The target is a bacterial D-aminoacyl-tRNA deacylase.

Target sequence: MRVLLQKVSSASVRVESEGALPESVGFNARPETERSIGAGLVLFVGVQDADDEADVRWMAKKVAQMRIFADSADEDGAGKAGRMNRSVLDVGGSVLSVSQFTLYANIRRGNRPSFVEAGEPEHAREIWEMFGRVLRDEYGLRVVSGVFGAHMDVALVNDGPVTIWLDSAAR

Starting binder sequence: GRRVLEVYFHTPDPAKAEAKKPGDEIRFMGRTYRIKSVNIIEAIDPYGQEIYLVTIVAIEEDS

The predicted pose of the binder on its target:
Amino acid sequence: MRVLLQKVSSASVRVESEGALPESVGFNARPETERSIGAGLVLFVGVQDADDEADVRWMAKKVAQMRIFADSADEDGAGKAGRMNRSVLDVGGSVLSVSQFTLYANIRRGNRPSFVEAGEPEHAREIWEMFGRVLRDEYGLRVVSGVFGAHMDVALVNDGPVTIWLDSAAR
Amino acid sequence: GRRVLEVYFHTPDPAKAEAKKPGDEIRFMGRTYRIKSVNIIEAIDPYGQEIYLVTIVAIEEDS
């Protein structure tokens, strides 16, 4: 199970299958705020066939408890370095979770990325949904999600930037 | 510094992949961003079909 974690000041996902139309057709059937977060994390989540509940639980713990947020006494100013002693849990941040098969690229045959080694879609959906449930139900995080297998636009504003690669196979 | 907006999507449609250009505007969370770059990668999706991976980087405009 692979996660590309991005610390954000804001993010959203827009799902085409929910009636998202070309820019010129203003579509408001689902407000952007329903699939958006303020300060928190965007998680791009890739799943492979070997992934199970143990991978999900390890990943959820790492994401929820990673110390990448500044201390409450930290001052954001020129010439000062913030200490990163707080987790997304400690700061009450939100999580935007998006299924992302592009985290399992294969370029061993040419330079055009291939994603045919990504997990079987039904298994990948189940693992990704379980990951969201563990974060929400066991860690108490506000989890906003995309729709598995949908065409989606993910927009984010970096906070930092802080970009972390996590792979449960490397644990 | 100015906020940096990043937008990521994939599409099998080359016209949709190329719809946004450097210099175009995006409104996001009540702010206006101007596109600085559009990167398009040709790839093979999990079903073995051709797909375009698109990354847009945009910089916040002065209000």

All structures and binding effects described here are computational predictions, and none is an experimental measurement.

The first candidate, F9I+T32S, ranks higher than the starting design. In the binder's first strand, Ile9 lies against target Asp153 just as Phe9 did, while position 32 in the third strand makes no lasting contact as either threonine or serine. Elsewhere, binder Lys16 gains a salt bridge to Asp153. The smaller, β-branched isoleucine suits a strand and may leave room for that pairing, although neither change is tested alone. Both carry forward into the incumbent, the best design so far.

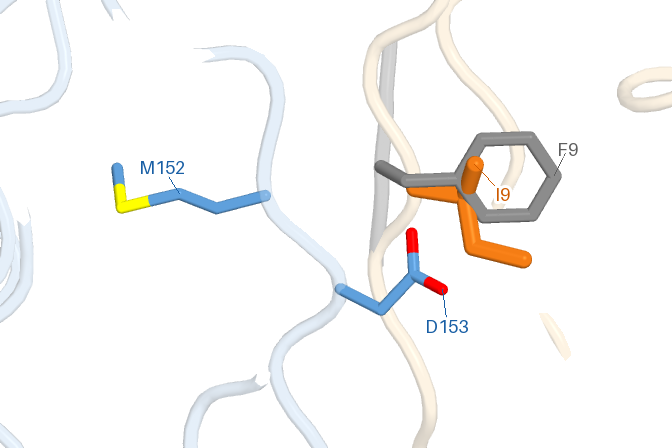
F9I beside target Met152 and Asp153, with the old side chain in gray, the new one in orange and target residues in blue. Here and below, any dashes link polar atoms that lie close in one sampled model; only those that persist from model to model count as bonds in the text.

With F28L+E42I, predicted affinity is far lower. In the incumbent, Phe28 of the binder's second strand covers target Ala11, Ser12, Ala155 and Val157, and Glu42 of the third strand forms a salt bridge with target Arg112. The candidate cannot be placed reliably on the target, so its new contacts are unknown. Leucine offers less flat surface than phenylalanine and isoleucine cannot pair with a charge, so either loss could contribute. Both changes are dropped.

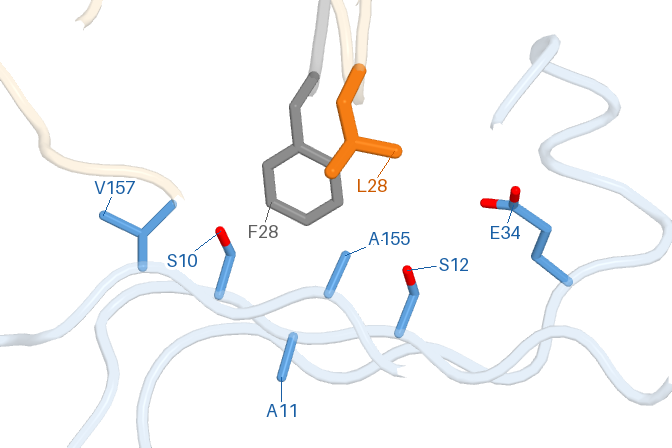
F28L and its target neighbors, including Ala11, Ser12, Ala155 and Val157.

Y33V ranks far lower than the incumbent and is rejected. Tyr33, in the binder's third strand, only grazes target Val157, yet the valine variant yields no dependable model of the complex. So small a contact does not explain the result. The ring may instead support the binder's own fold or hold neighboring interface residues in place.

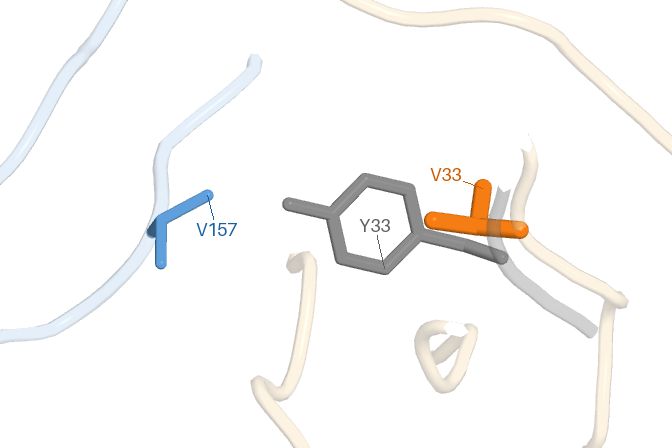
Y33V near target Val157.

Y8H+H10S+D45N+Y47F is predicted to strengthen binding. In the binder's first strand, His8 retains the tyrosine's contact with target Phe44 and its backbone hydrogen bond to Val154, but no longer rests against Leu156. Ser10 gives up the histidine's hydrogen bond to target Gln100 and makes a backbone bond to Met152, pairing with the target strand at that end. At the other end, the bonds from binder Val4 and Glu6 to target Asn158 are lost in this model.

Binder Asn45 sits against target Phe101 as the aspartate did, now without a charge beside the aromatic ring. In the adjoining loop, Phe47 keeps the tyrosine's contact with target Pro121 and also reaches Gly149, while binder Phe28 adds a contact with target Ser10. The new strand pairing and the less polar side chains are both plausible sources of the gain. All four changes enter the incumbent, with no way to divide the credit.

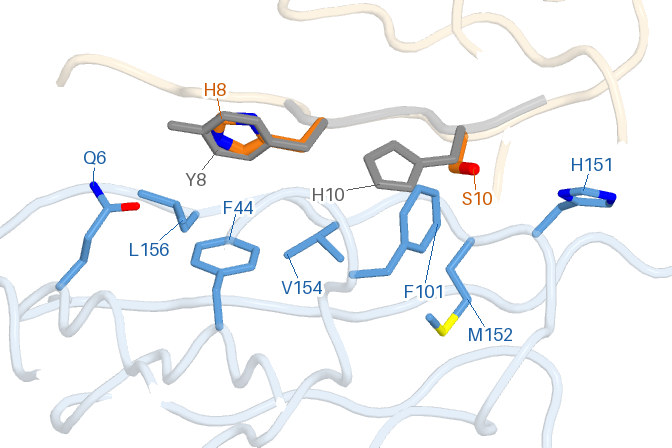
Y8H+H10S among target residues including Phe44, Met152, Val154 and Leu156.

Predicted affinity is higher again with Q49E. Gln49, in the binder's fourth strand, only brushes target His151, whereas Glu49 forms a hydrogen bond with it. A carboxylate is a good acceptor for a histidine NH, and this bond is the likeliest reason for the gain, which comes despite binder Phe28 losing touch with target Ser10. Glu49 is retained.

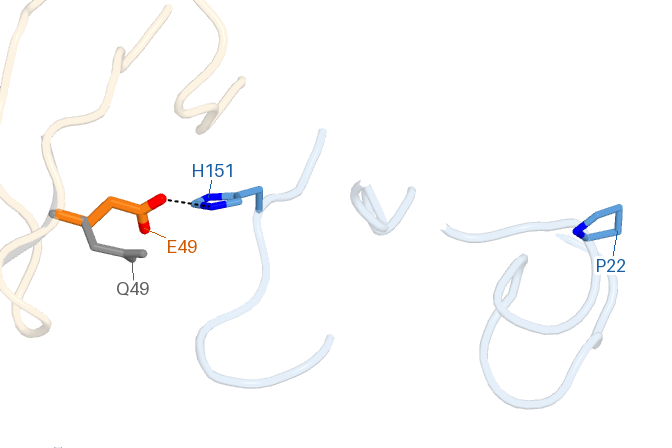
Q49E with target His151 and Pro22.

E18F+I41E also ranks higher and becomes the incumbent. Position 18, in the binder's helix, has no persistent contact with the target before or after the change. In the third strand, Ile41 rests against target Pro113, and Glu41 gives up that contact without forming another. The contacts therefore do not account for the improvement, which might arise within the binder itself.

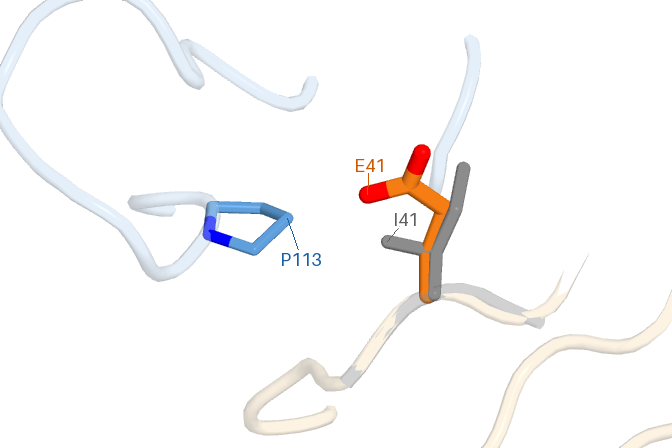
I41E next to target Pro113.

E6Y+H8N is predicted to weaken binding. Both first-strand positions keep their backbone hydrogen bonds, to target Leu156 and Val154 respectively. Binder Glu6 hydrogen-bonds to target Asn158 in the incumbent, but Tyr6 merely leans against it, and Asn8 loses the contact that His8 makes with target Phe44. This suggests that strand pairing benefits from suitable side chains, here a hydrogen-bond acceptor and a ring. The incumbent stands.

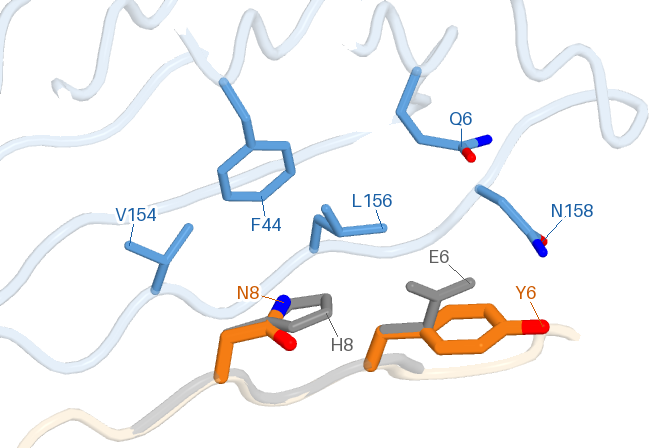
E6Y+H8N alongside target Phe44, Val154, Leu156 and Asn158.

The candidate K16E+E25R+N45D+F47N ranks far lower. Lys16, in the binder's helix, forms salt bridges with target Glu16 and Asp153, despite lying near the positive Arg14. Glutamate at this position loses both and puts a negative charge close to Asp153. Binder Phe47 lies against target Pro121, Phe148 and Gly149, and the small, polar Asn47 holds none of these contacts. Binder Asp45 still meets Phe101, and position 25 stays clear of the target.

The hydrogen bonds from binder Thr11 to target Glu16 and from binder Glu49 to His151 also disappear, although binder Ile44 gains a contact with Ser114. Charge reversal and removal of the aromatic ring are the most likely causes of the decline, but their effects cannot be separated. None of the changes is kept.

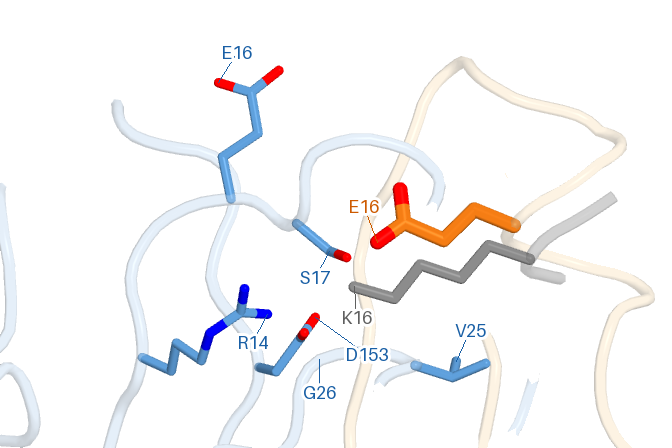
K16E among target residues including Arg14, Glu16 and Asp153.

Predicted affinity is much lower for N45K+P46E, which is also discarded. In the incumbent, Asn45 rests against target Phe101, and Pro46 in the following loop touches both Phe101 and Phe115. Lys45 only skims these rings, and Glu46 retains Phe101 alone. The binder's hydrogen bonds to target Asn158 and Glu16 are lost as well. Long, charged side chains are probably a poor match for this aromatic surface, and removing the proline may also loosen the loop.

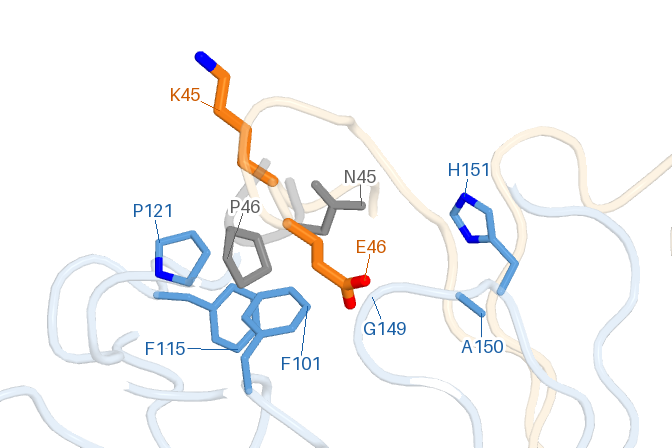
N45K+P46E near target residues including Phe101, Phe115 and Pro121.

V7T+F28H+A43G+E50D ranks lower than the incumbent. Binder Val7 sits against target Ala155, which the more polar Thr7 only grazes. His28 likewise makes faint contact with the patch around target Ser12, Ala155 and Val157 that phenylalanine covers. Position 43 is marginal to the interface as either alanine or glycine, and Asp50 preserves the salt bridge from Glu50 to target Arg112. The bonds to target Asn158 are lost. Looser nonpolar packing around Ala155 is a reasonable explanation, though glycine could also destabilize the binder's third strand. The set is not adopted.

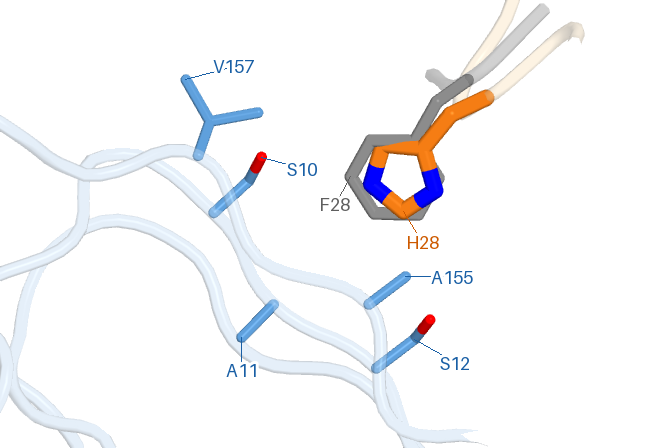
F28H over target Ser10, Ala11, Ser12, Ala155 and Val157.

Binding is predicted to weaken with V4M+P12D+N45F+F47Y. Binder Met4 keeps the valine's backbone bond to target Asn158 and adds side-chain contacts with Asn158 and Pro161. Asp12 and Phe45 meet the same target residues as their predecessors, His151 and Phe101. Tyr47, however, retains only Pro121, losing Phe148 and Gly149, and binder Ile51 parts from Phe101. The starting design's Tyr47 was also limited to Pro121, which suggests that the hydroxyl hinders a fuller fit, although the change is never isolated. The incumbent is unchanged.

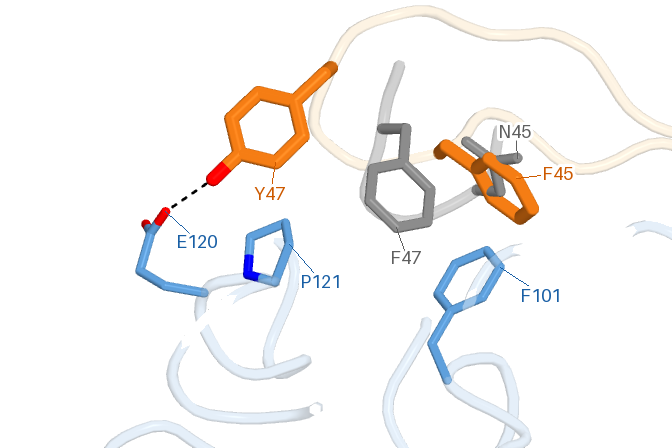
N45F+F47Y near target Phe101, Glu120 and Pro121, with the old binder laid onto the new pose.

V4M+T11V ranks lower and is set aside. This time binder Met4 loses the backbone bond to target Asn158 and only brushes that end of the target strand, so its extra contacts in the previous candidate are not reproduced. Binder Thr11 hydrogen-bonds to target Glu16, whereas valine, similar in shape but lacking the hydroxyl, makes no lasting contact. The salt bridge from binder Glu50 to Arg112 also disappears. Either change could be responsible.

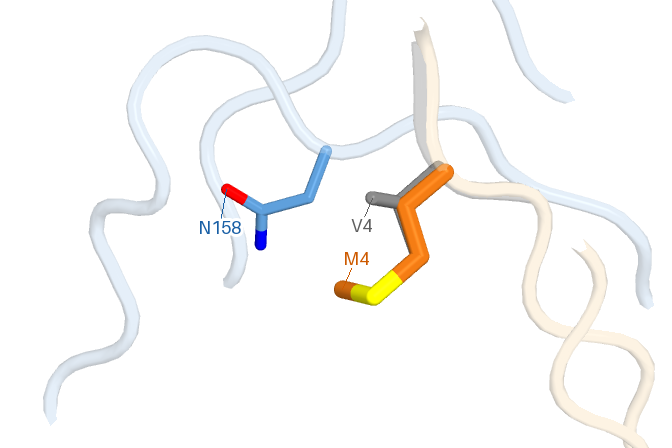
V4M beside target Asn158.

For I9W, predicted affinity is far lower. Binder Trp9 keeps the isoleucine's contact with target Asp153 and reaches Val25, while binder Ile26 gains a contact with target Phe27. Around it, binder Ser10 trades its backbone bond to Met152 for a hydrogen bond to His151, Thr11 loses its bond to target Glu16, and Lys16 loses its salt bridge to Asp153. The bulky indole appears to displace this polar network, consistent with the Asp153 salt bridge first appearing when Phe9 gave way to isoleucine. Ile9 stays.

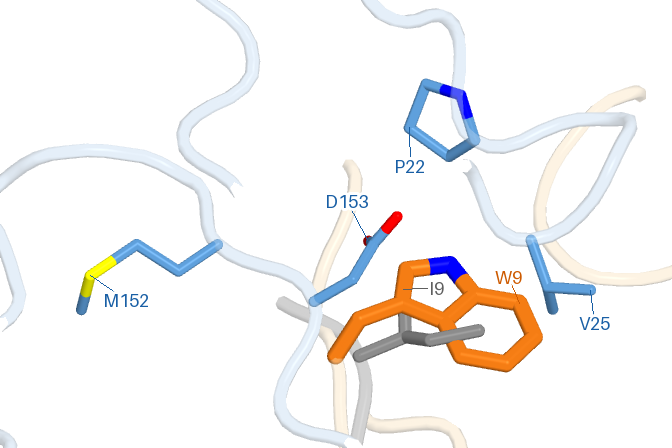
I9W with target Pro22, Val25, Met152 and Asp153.

F28W ranks about level with the incumbent. Binder Trp28 covers the same target patch as phenylalanine, extends to Ser10 and forms a hydrogen bond with Ser12. The bonds from binder Val4 and Glu6 to target Asn158 are lost, which may offset these additions. The site evidently has room for a larger ring but shows no predicted benefit from it, and Phe28 remains.

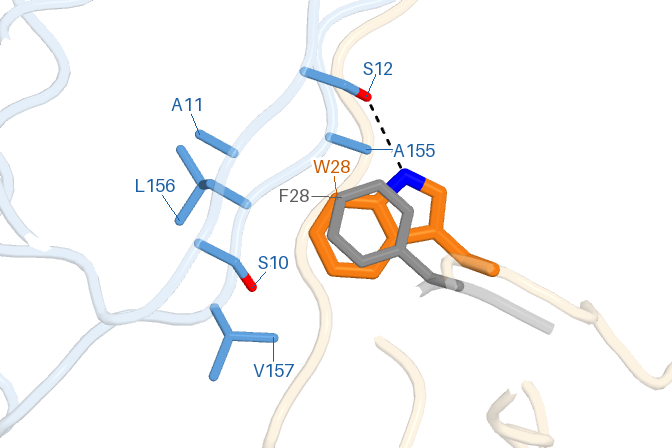
F28W against target residues including Ser10, Ser12, Ala155 and Val157.

Predicted affinity is essentially unchanged by I44V. Ile44, in the binder's third strand, lies against target Arg112, while the shorter valine only lightly touches Phe101, Pro113 and Phe115. Binder Pro46 also loses its contact with Phe115. The position seems to tolerate either β-branched residue, and the incumbent keeps isoleucine.

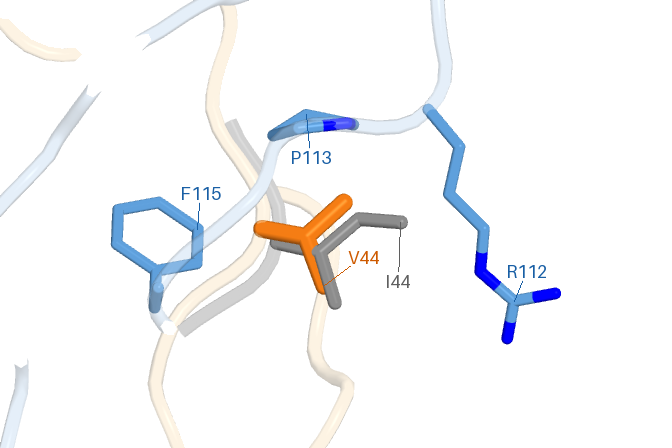
I44V near target Arg112, Pro113 and Phe115.

E6I+K16E is predicted to weaken binding and is not carried forward. Binder Ile6 keeps the backbone bond and side-chain contact with target Leu156 but cannot replace the glutamate's hydrogen bond to Asn158. Glutamate at binder position 16 again forfeits the lysine's salt bridges, this time sitting close to the like-charged target Glu16, and binder Thr11 loses its bond to that residue. Both candidates containing K16E show like charges in proximity and rank lower, supporting a preference for positive charge here, though neither tests the change alone.

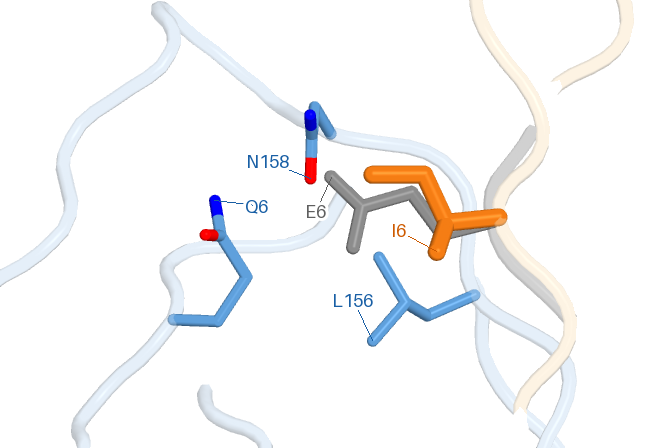
E6I with target Gln6, Leu156 and Asn158.

The best design overall is the incumbent established by E18F+I41E. It carries Y8H+F9I+H10S+E18F+T32S+I41E+D45N+Y47F+Q49E, ranks far higher than the starting design and has a confidently predicted interface.

Final binder sequence: GRRVLEVHISTPDPAKAFAKKPGDEIRFMGRSYRIKSVNIEEAINPFGEEIYLVTIVAIEEDS

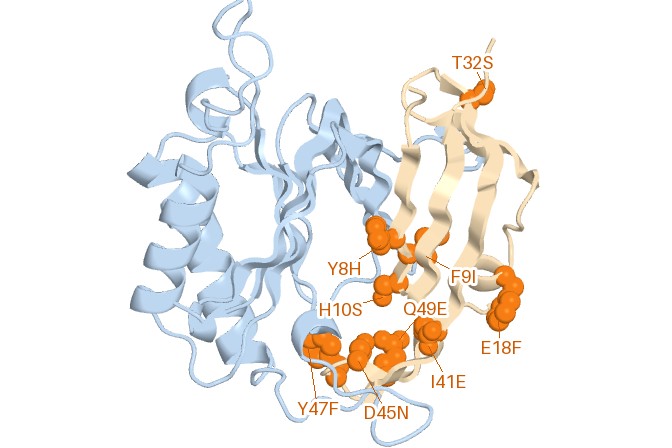
The whole final complex, with the target in pale blue, the binder in pale orange and side chains that differ from the start as orange spheres.

The predictions favor a binder whose first strand pairs with the target strand from Met152 to Asn158, through backbone bonds at binder positions 4, 6, 8 and 10. Along that strand, the preferred designs have an acceptor at position 6 for target Asn158, a nonpolar residue at 7 against Ala155, a ring at 8 against Phe44 and a compact side chain at 9. Binder Thr11 and Lys16 complement the acidic target pair Glu16 and Asp153, while Glu49 bonds to His151 and an acid at position 50 pairs with Arg112.

Two further patches appear to favor rings. Phenylalanine or tryptophan at binder position 28 covers the surface around target Ala155 and Val157. Binder Pro46 and Phe47, preceded by a neutral Asn45, fit the region formed by target Phe101, Phe115, Pro121 and Phe148. The clearest changes to avoid, each tested alone, are tryptophan at binder position 9 and valine in place of Tyr33. Evidence from combined changes also weighs against negative charge at 16, leucine or histidine at 28, long charged residues at 45 and 46, and polar groups at 47.